# Fitting a minibinder to a nonpolar patch on a Geminicoccus response regulator

A nonpolar patch on the outside of a helix poses a problem of fit. A binder has to cover it closely enough to exclude water, without crowding it or burying the nearby acidic groups unpaired. Here the patch belongs to a response regulator from Geminicoccus, possibly a single domain of it, and the binder is a helical protein of 73 residues.

Target sequence: MPDGAGSHAPSPTPLVLVVEDEFLLAMELEAIILAQGWRVLGPVTSVEEALDLLGTRLPDVAVLDVNLHGVMVTPVAEALARHDIPFVLVSAYQPSRLQGNAVLAGAVNIGKPVGARRLVRGILQVMGQDGPTS

Starting binder: SFLEAVAEIVGGALTEEELLRFAAELRRRVPEAILRAYLAPREMARRGERLTRRERFVYEGFRKQVREALRAQ

Backbone model:
Amino acid sequence: MPDGAGSHAPSPTPLVLVVEDEFLLAMELEAIILAQGWRVLGPVTSVEEALDLLGTRLPDVAVLDVNLHGVMVTPVAEALARHDIPFVLVSAYQPSRLQGNAVLAGAVNIGKPVGARRLVRGILQVMGQDGPTS
Amino acid sequence: SFLEAVAEIVGGALTEEELLRFAAELRRRVPEAILRAYLAPREMARRGERLTRRERFVYEGFRKQVREALRAQ
Repeated sequence: MPDGAGSHAPSPTPLVLVVEDEFLLAMELEAIILAQGWRVLGPVTSVEEALDLLGTRLPDVAVLDVNLHGVMVTPVAEALARHDIPFVLVSAYQPSRLQGNAVLAGAVNIGKPVGARRLVRGILQVMGQDGPTS
Repeated sequence: SFLEAVAEIVGGALTEEELLRFAAELRRRVPEAILRAYLAPREMARRGERLTRRERFVYEGFRKQVREALRAQ
């Protein structure tokens, strides 16, 4: 019997994929996200692990490091784009370094070192939930 | 114990005095919550128990962190 009433997002808690190969940073990103009352998918450290997770569960948004053990995160970003899932980058890469990489070049980049406020704002921005600040 | 966990990871690469110094420095750099999070998966791995994805991430990640810190010595 379908529940037709009250199905308007009774658990609007974002599920955030974290793809980051530096252990302490991945744990810090997780802690920031959990502190917002949000949920974490991962953390995972490689393109392969990230794609495996995406094959089983889709996040609402992702946080991606650009370079994973010397491998670009591009295939993960492409998979997210195919599912219309927004993402932010956490990267020391300058924008010019990403020229020619269509899926990454225009992405919001929080930068490193990662600040909690910048990370949270960036995530809300790409999800379209960044309203006027007071 | 933390010192035993670090000694296990470095595998005899350090003298006892060097190990004590290294472990003390590592303890100052790694948040206490992460140190605590490592010890349970470590014990599970020693018993041959299956780790969840997150437990394996913490287990392997901490060990990698220690080895990278050792190389920087």

All structures and binding effects are evaluated in silico, not measured. Each trial makes changes to the reference, meaning the best binder so far, and is judged against it.

## Binder helix 4 and its neighbors

Trial 1 combines V30->E, I34->V and F57->L. In the reference, binder V30 grazes target L24 from a loop, binder I34 in helix 3 rests on target F23 and M27, and binder F57 in helix 4 lies against target F23, A26, M27, P43 and T45. The variant shows greatly reduced predicted binding. No reliable bound arrangement emerges, so the cause is uncertain, though leucine may cover too little of the surface under the ring.

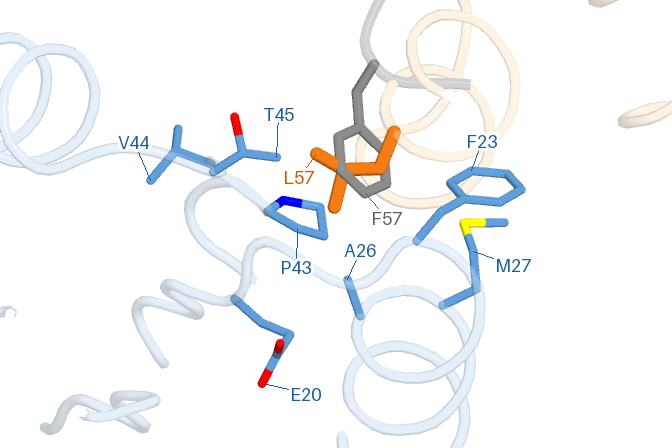
F57->L overlaid on the reference pose near target F23, M27 and P43, with the old side chain gray, the new one orange and target residues blue. Here and below, any dashes link polar atoms that lie close in one sampled model; the text counts only contacts that most of the models share.

Trial 2 makes R53->W and V58->I in helix 4. Binder R53 forms a salt bridge with target E49 and touches target L53, while binder V58 meets target M27. If tested, this pair is expected to come out behind the reference. The tryptophan spreads over target V44, E49, D52 and L53, the isoleucine keeps target M27, and binder V30 settles onto target L24. Wider contact brings no benefit, perhaps because the large ring shields acidic groups from water.

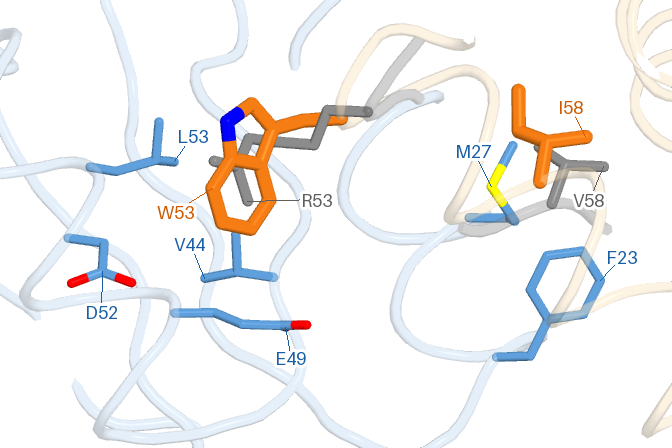
R53->W and V58->I beside target M27, V44, E49, D52 and L53.

Trial 3 brings R53->G, F57->V and F62->V. The arginine reaches target E49 and L53, binder F57 spans the surface between target F23 and P43, and binder F62 leans on target F23. The predicted effect on binding is strongly unfavorable. The binder cannot be placed with confidence, plausibly because helix 4 loses much of its contact surface, and glycine may also loosen the helix.

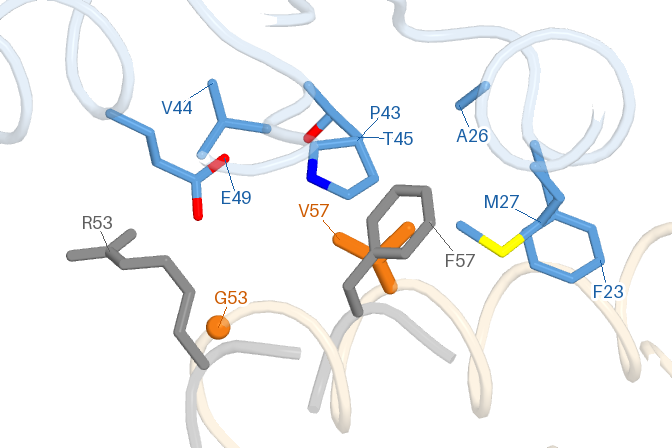
F57->V and R53->G with target F23, M27, P43 and E49.

Trial 4 pairs F57->V with V58->I, at neighbors that share target M27, with the ring also covering target F23, A26, P43 and T45. Following these changes, the modelled complex shows severely impaired binding. Its geometry is uncertain, but one extra carbon at binder position 58 seems unlikely to replace a lost aromatic ring.

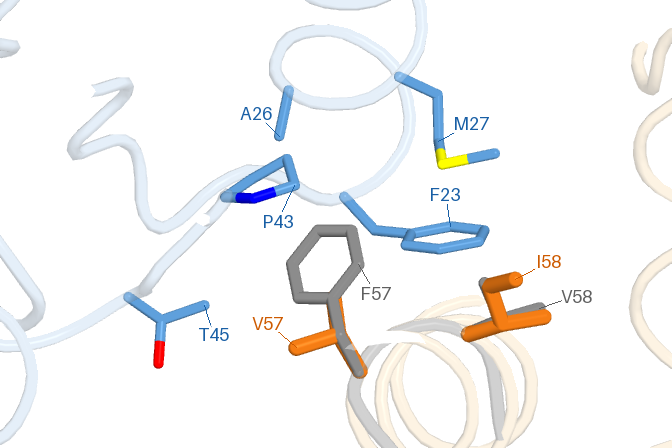
F57->V and V58->I overlaid on the reference pose, with target F23, A26, M27, P43 and T45.

## Around target L24, M27 and E30

Trial 5 makes V30->N and V58->I, where the first valine brushes target L24 and the second sits on target M27. Applied to this binder, they yield a much looser predicted complex, with no dependable pose. A polar amide may suit the surroundings of target L24 poorly, although the light original contact hardly explains so large a loss.

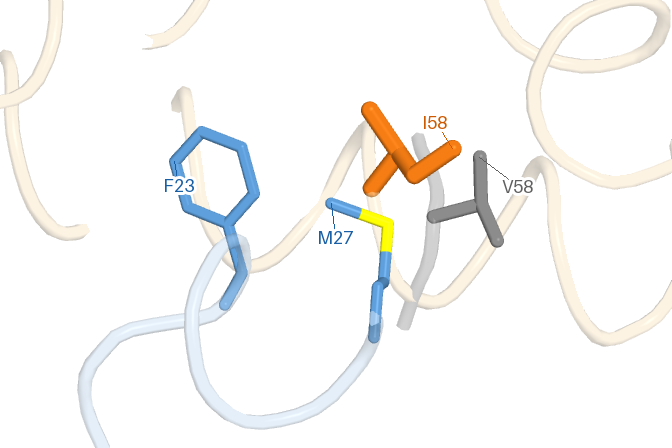
V58->I next to target F23 and M27.

Trial 6 combines I34->M and R54->K. Binder I34 contacts target F23 and M27, and binder R54 in helix 4 forms a salt bridge with target E30. The variant shows sharply reduced computed binding, and its contacts cannot be read reliably. Lysine keeps the charge but lacks arginine's reach and flat hydrogen-bonding group, while methionine may be too long for its space. Either could be responsible.

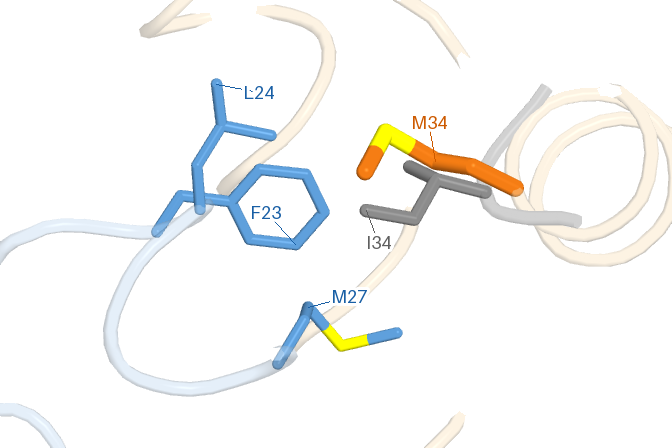
I34->M overlaid on the reference pose, near target F23, L24 and M27.

## The start of binder helix 4

Trial 7 makes P41->V and R53->I. Binder P41 in helix 3 has no lasting contact with the target, while binder R53 pairs with target E49 and touches target L53. If tested, this variant should come out ahead, according to the prediction, and it becomes the reference. The isoleucine keeps target L53 without the salt bridge, and binder V41 stays out of the interface. A compact nonpolar group may suit that leucine, or removing proline may steady helix 3; the trial cannot separate the two.

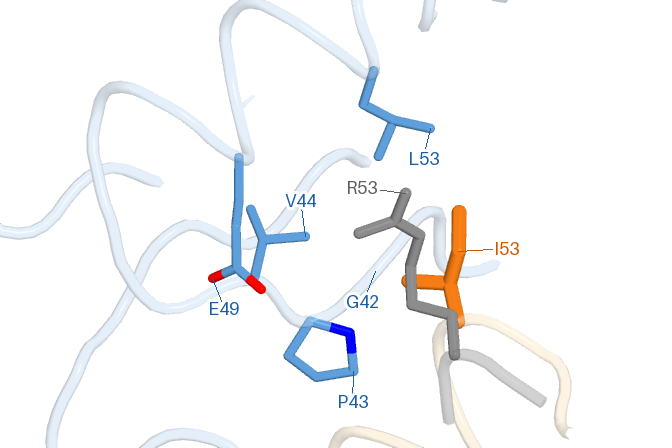
R53->I with target V44, E49 and L53.

Trial 8 introduces I53->P and V58->I, at residues resting on target L53 and M27 respectively. The computed effect on binding is unfavorable. Binder I58 still meets target M27, but the proline has no persistent partner. Losing the contact with target L53 is a plausible cause, as is proline's restricted backbone.

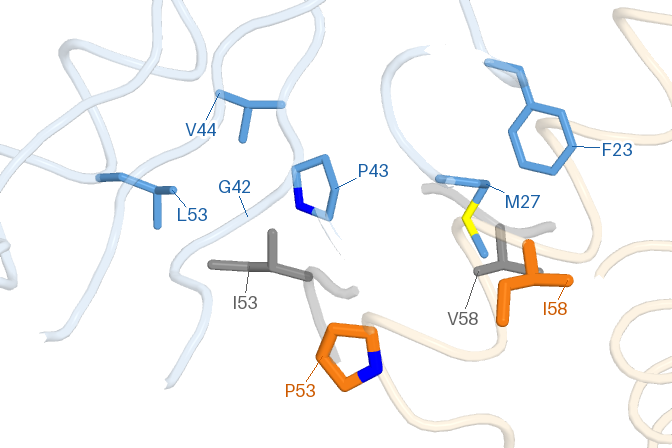
V58->I and I53->P with target F23, M27, V44 and L53.

Trial 9 combines R54->H and G61->I. Binder R54 pairs with target E30, and binder G61, further along helix 4, only skims target F23. Following these changes, predicted binding is badly impaired, and no convincing complex forms. Histidine is shorter and mostly neutral, so it probably cannot keep the salt bridge, and isoleucine may crowd target F23 where glycine leaves room.

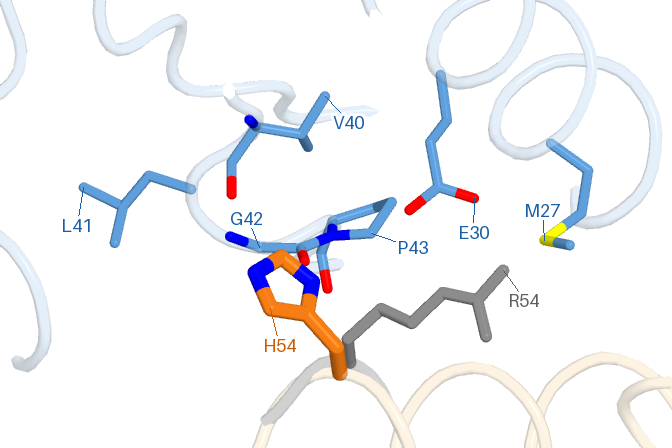
R54->H overlaid on the reference pose, near target M27, E30 and P43.

Trial 10 makes R54->S, F57->Y and Q65->W along helix 4. The old residues contact, in turn, target E30, the surface between target F23 and P43, and target L24. Together the changes yield a far looser binder in the prediction. Serine hydrogen-bonds to target E30, tyrosine keeps the phenylalanine's partners, and tryptophan covers target F23 and L24. With contacts so well preserved, the cost may lie in losing a charge pair or burying the tyrosine hydroxyl.

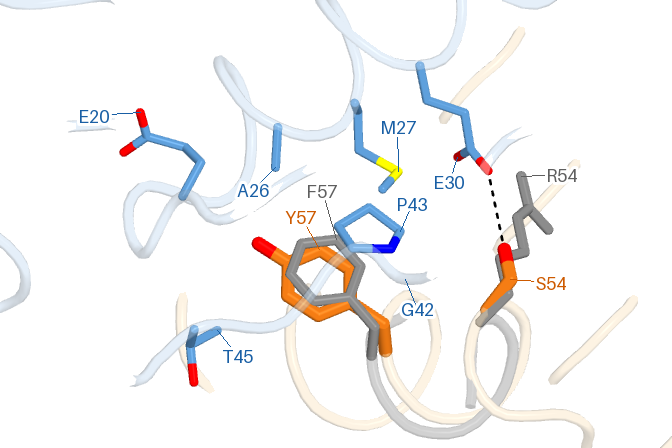
F57->Y and R54->S among target A26, M27, E30, P43 and T45.

## The surface over target F23 and L24

Trial 11 pairs Y38->F with Q65->Y. Binder Y38 in helix 3 makes no regular contact, and binder Q65 lies against target L24. The variant shows improved predicted binding, and both changes are carried forward. Binder Y65 reaches target F23 as well as L24, while binder F38 remains unengaged. An aromatic ring plausibly covers this nonpolar pair better than an amide does, though Y38->F could contribute from within the binder.

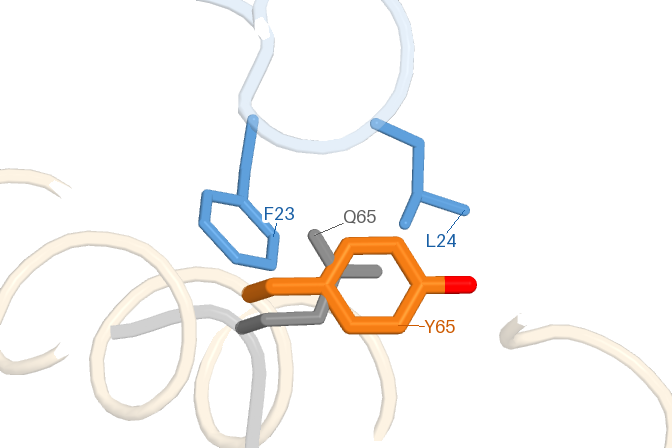
Q65->Y beside target F23 and L24.

Trial 12 brings A13->P in a loop, I34->T in helix 3 and A69->L in helix 4. Of the old residues, only the isoleucine steadily touches the target, at F23 and M27. If tested, the trio is predicted to finish ahead of the reference, which it now replaces. Threonine keeps both partners, and the other new residues gain none. The contacts do not explain the gain, which might reflect an easier fit for the smaller side chain or a steadier fold.

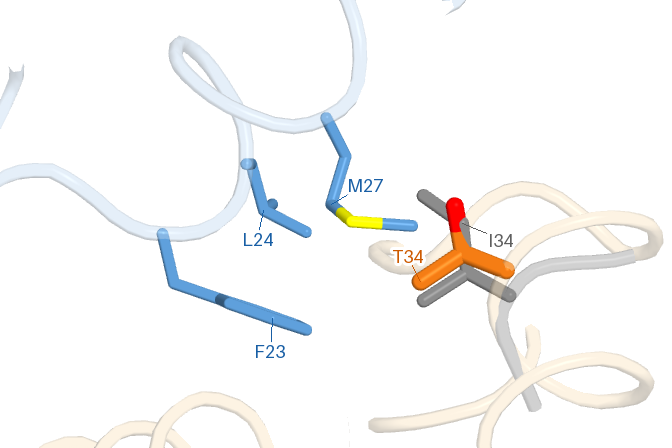
I34->T with target F23, L24 and M27.

Trial 13 makes T34->V, V58->I and V66->A. Binder T34 touches target F23 and M27, binder V58 touches target M27, and binder V66 in helix 4 has no consistent target partner. The predicted effect on binding is about nil, so the reference stays. The contacts are unchanged too. Valine closely resembles threonine in shape, which suggests that size matters more than the hydroxyl at binder position 34. V58->I appears tolerable here, unless opposing effects cancel.

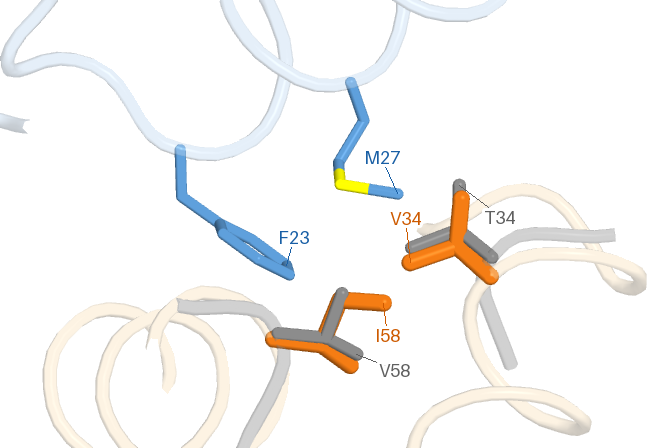
T34->V and V58->I against target F23 and M27.

Trial 14 combines R54->K, F57->M and Y65->Q. The old residues supply the salt bridge to target E30, the ring between target F23 and P43, and the cover over target F23 and L24. Following these changes, the complex shows greatly impaired computed binding and has no trustworthy pose. Losing both aromatic rings is a likely cost, and lysine may pair less well than arginine, but their shares are unknown.

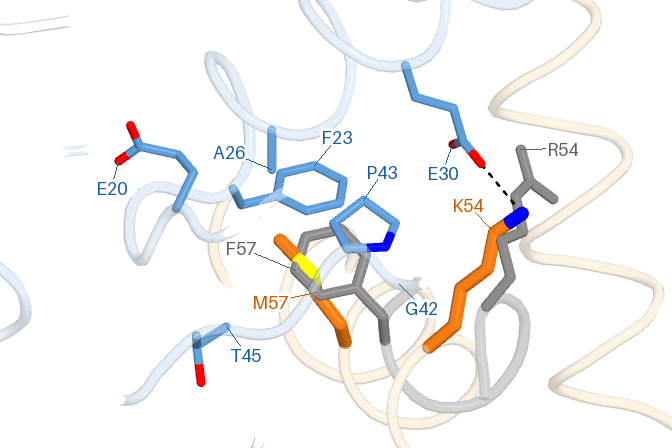
F57->M and R54->K with target F23, A26, E30, P43 and T45.

## The loop into binder helix 3

Trial 15 makes V30->M and T34->M. In this reference, binder V30 sits against target L24, and binder T34 against target F23 and M27. Applied to this binder, the pair yields much looser predicted binding. Both methionines touch target F23 and L24, and binder M34 also keeps target M27. The long side chains may compete for the same space and disturb the fit around them.

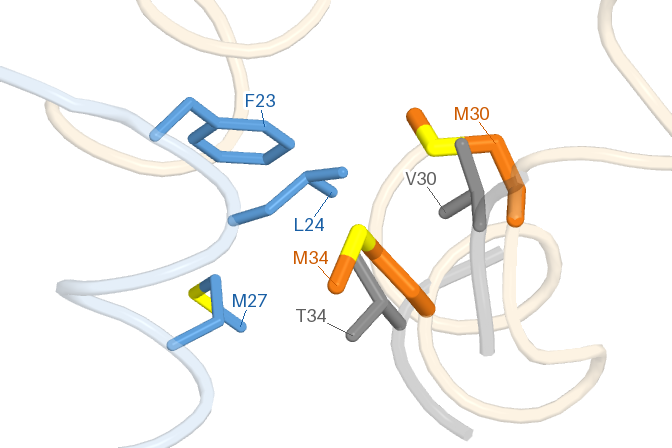
T34->M and V30->M around target F23, L24 and M27.

Trial 16 combines P31->M, T34->Y and F62->L. The loop proline lightly brushes target L24, the threonine meets target F23 and M27, and the phenylalanine rests on target F23. The variant shows far weaker predicted binding, and its placement is unresolved. Tyrosine may be too bulky at binder position 34, though a more flexible loop or the missing ring at binder position 62 could also matter.

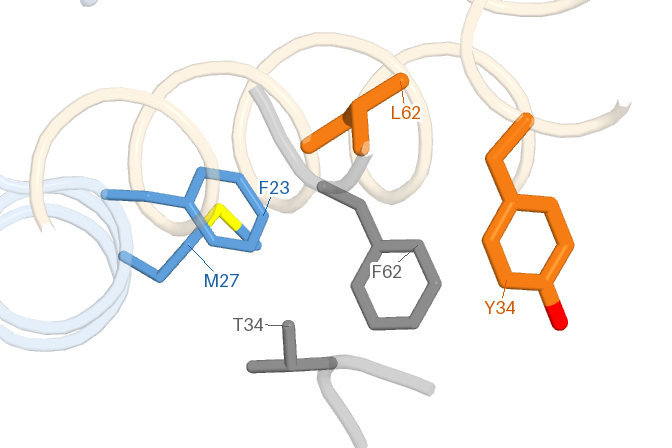
T34->Y and F62->L overlaid on the reference pose, with target F23 and M27.

## The whole interface

The best design is the one from trial 12. It carries A13->P, I34->T, Y38->F, P41->V, R53->I, Q65->Y and A69->L. Its predicted binding is far better than that of the starting binder, and its interface is modelled with confidence.

Final binder: SFLEAVAEIVGGPLTEEELLRFAAELRRRVPEATLRAFLAVREMARRGERLTIRERFVYEGFRKYVRELLRAQ

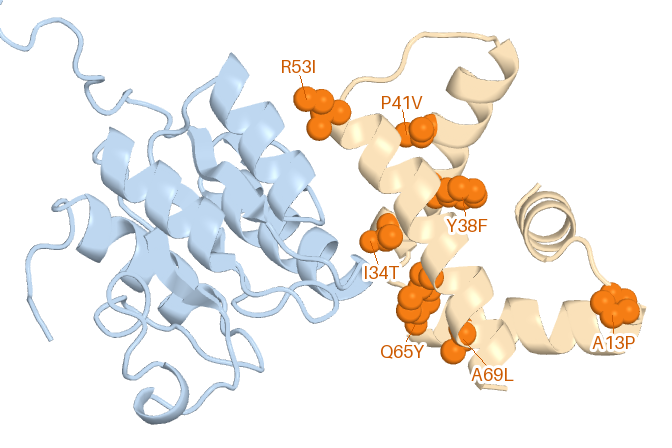
The final complex, with the target pale blue, the binder pale orange and side chains that differ from the start as orange spheres.

The predictions favor a mostly nonpolar face on binder helix 4, fitted around target F23, L24 and M27. Binder F57 spans the target's helix and the loop at P43 and T45, binder V58 and F62 rest on target M27 and F23 respectively, and binder Y65 covers target F23 and L24. At the edges, binder R54 pairs with target E30, binder I53 meets target L53, and binder K64, never varied, hydrogen-bonds to target H69. The salt bridge to target E49 appears dispensable.

The favored binder side chains are phenylalanine at 57 and 62, arginine at 54, tyrosine at 65, and compact branched residues around them: valine at 30 and 58, threonine or valine at 34, and isoleucine at 53. The predictions disfavor variants that replace binder R54, F57 or F62, or that put polar or long residues at 30, long or bulky ones at 34, isoleucine at 61, or tryptophan, glycine or proline at 53. Every trial changes several residues at once, so each preference is an inference. Across them, predicted binding seems to follow the fit of each side chain more closely than the breadth of its contacts.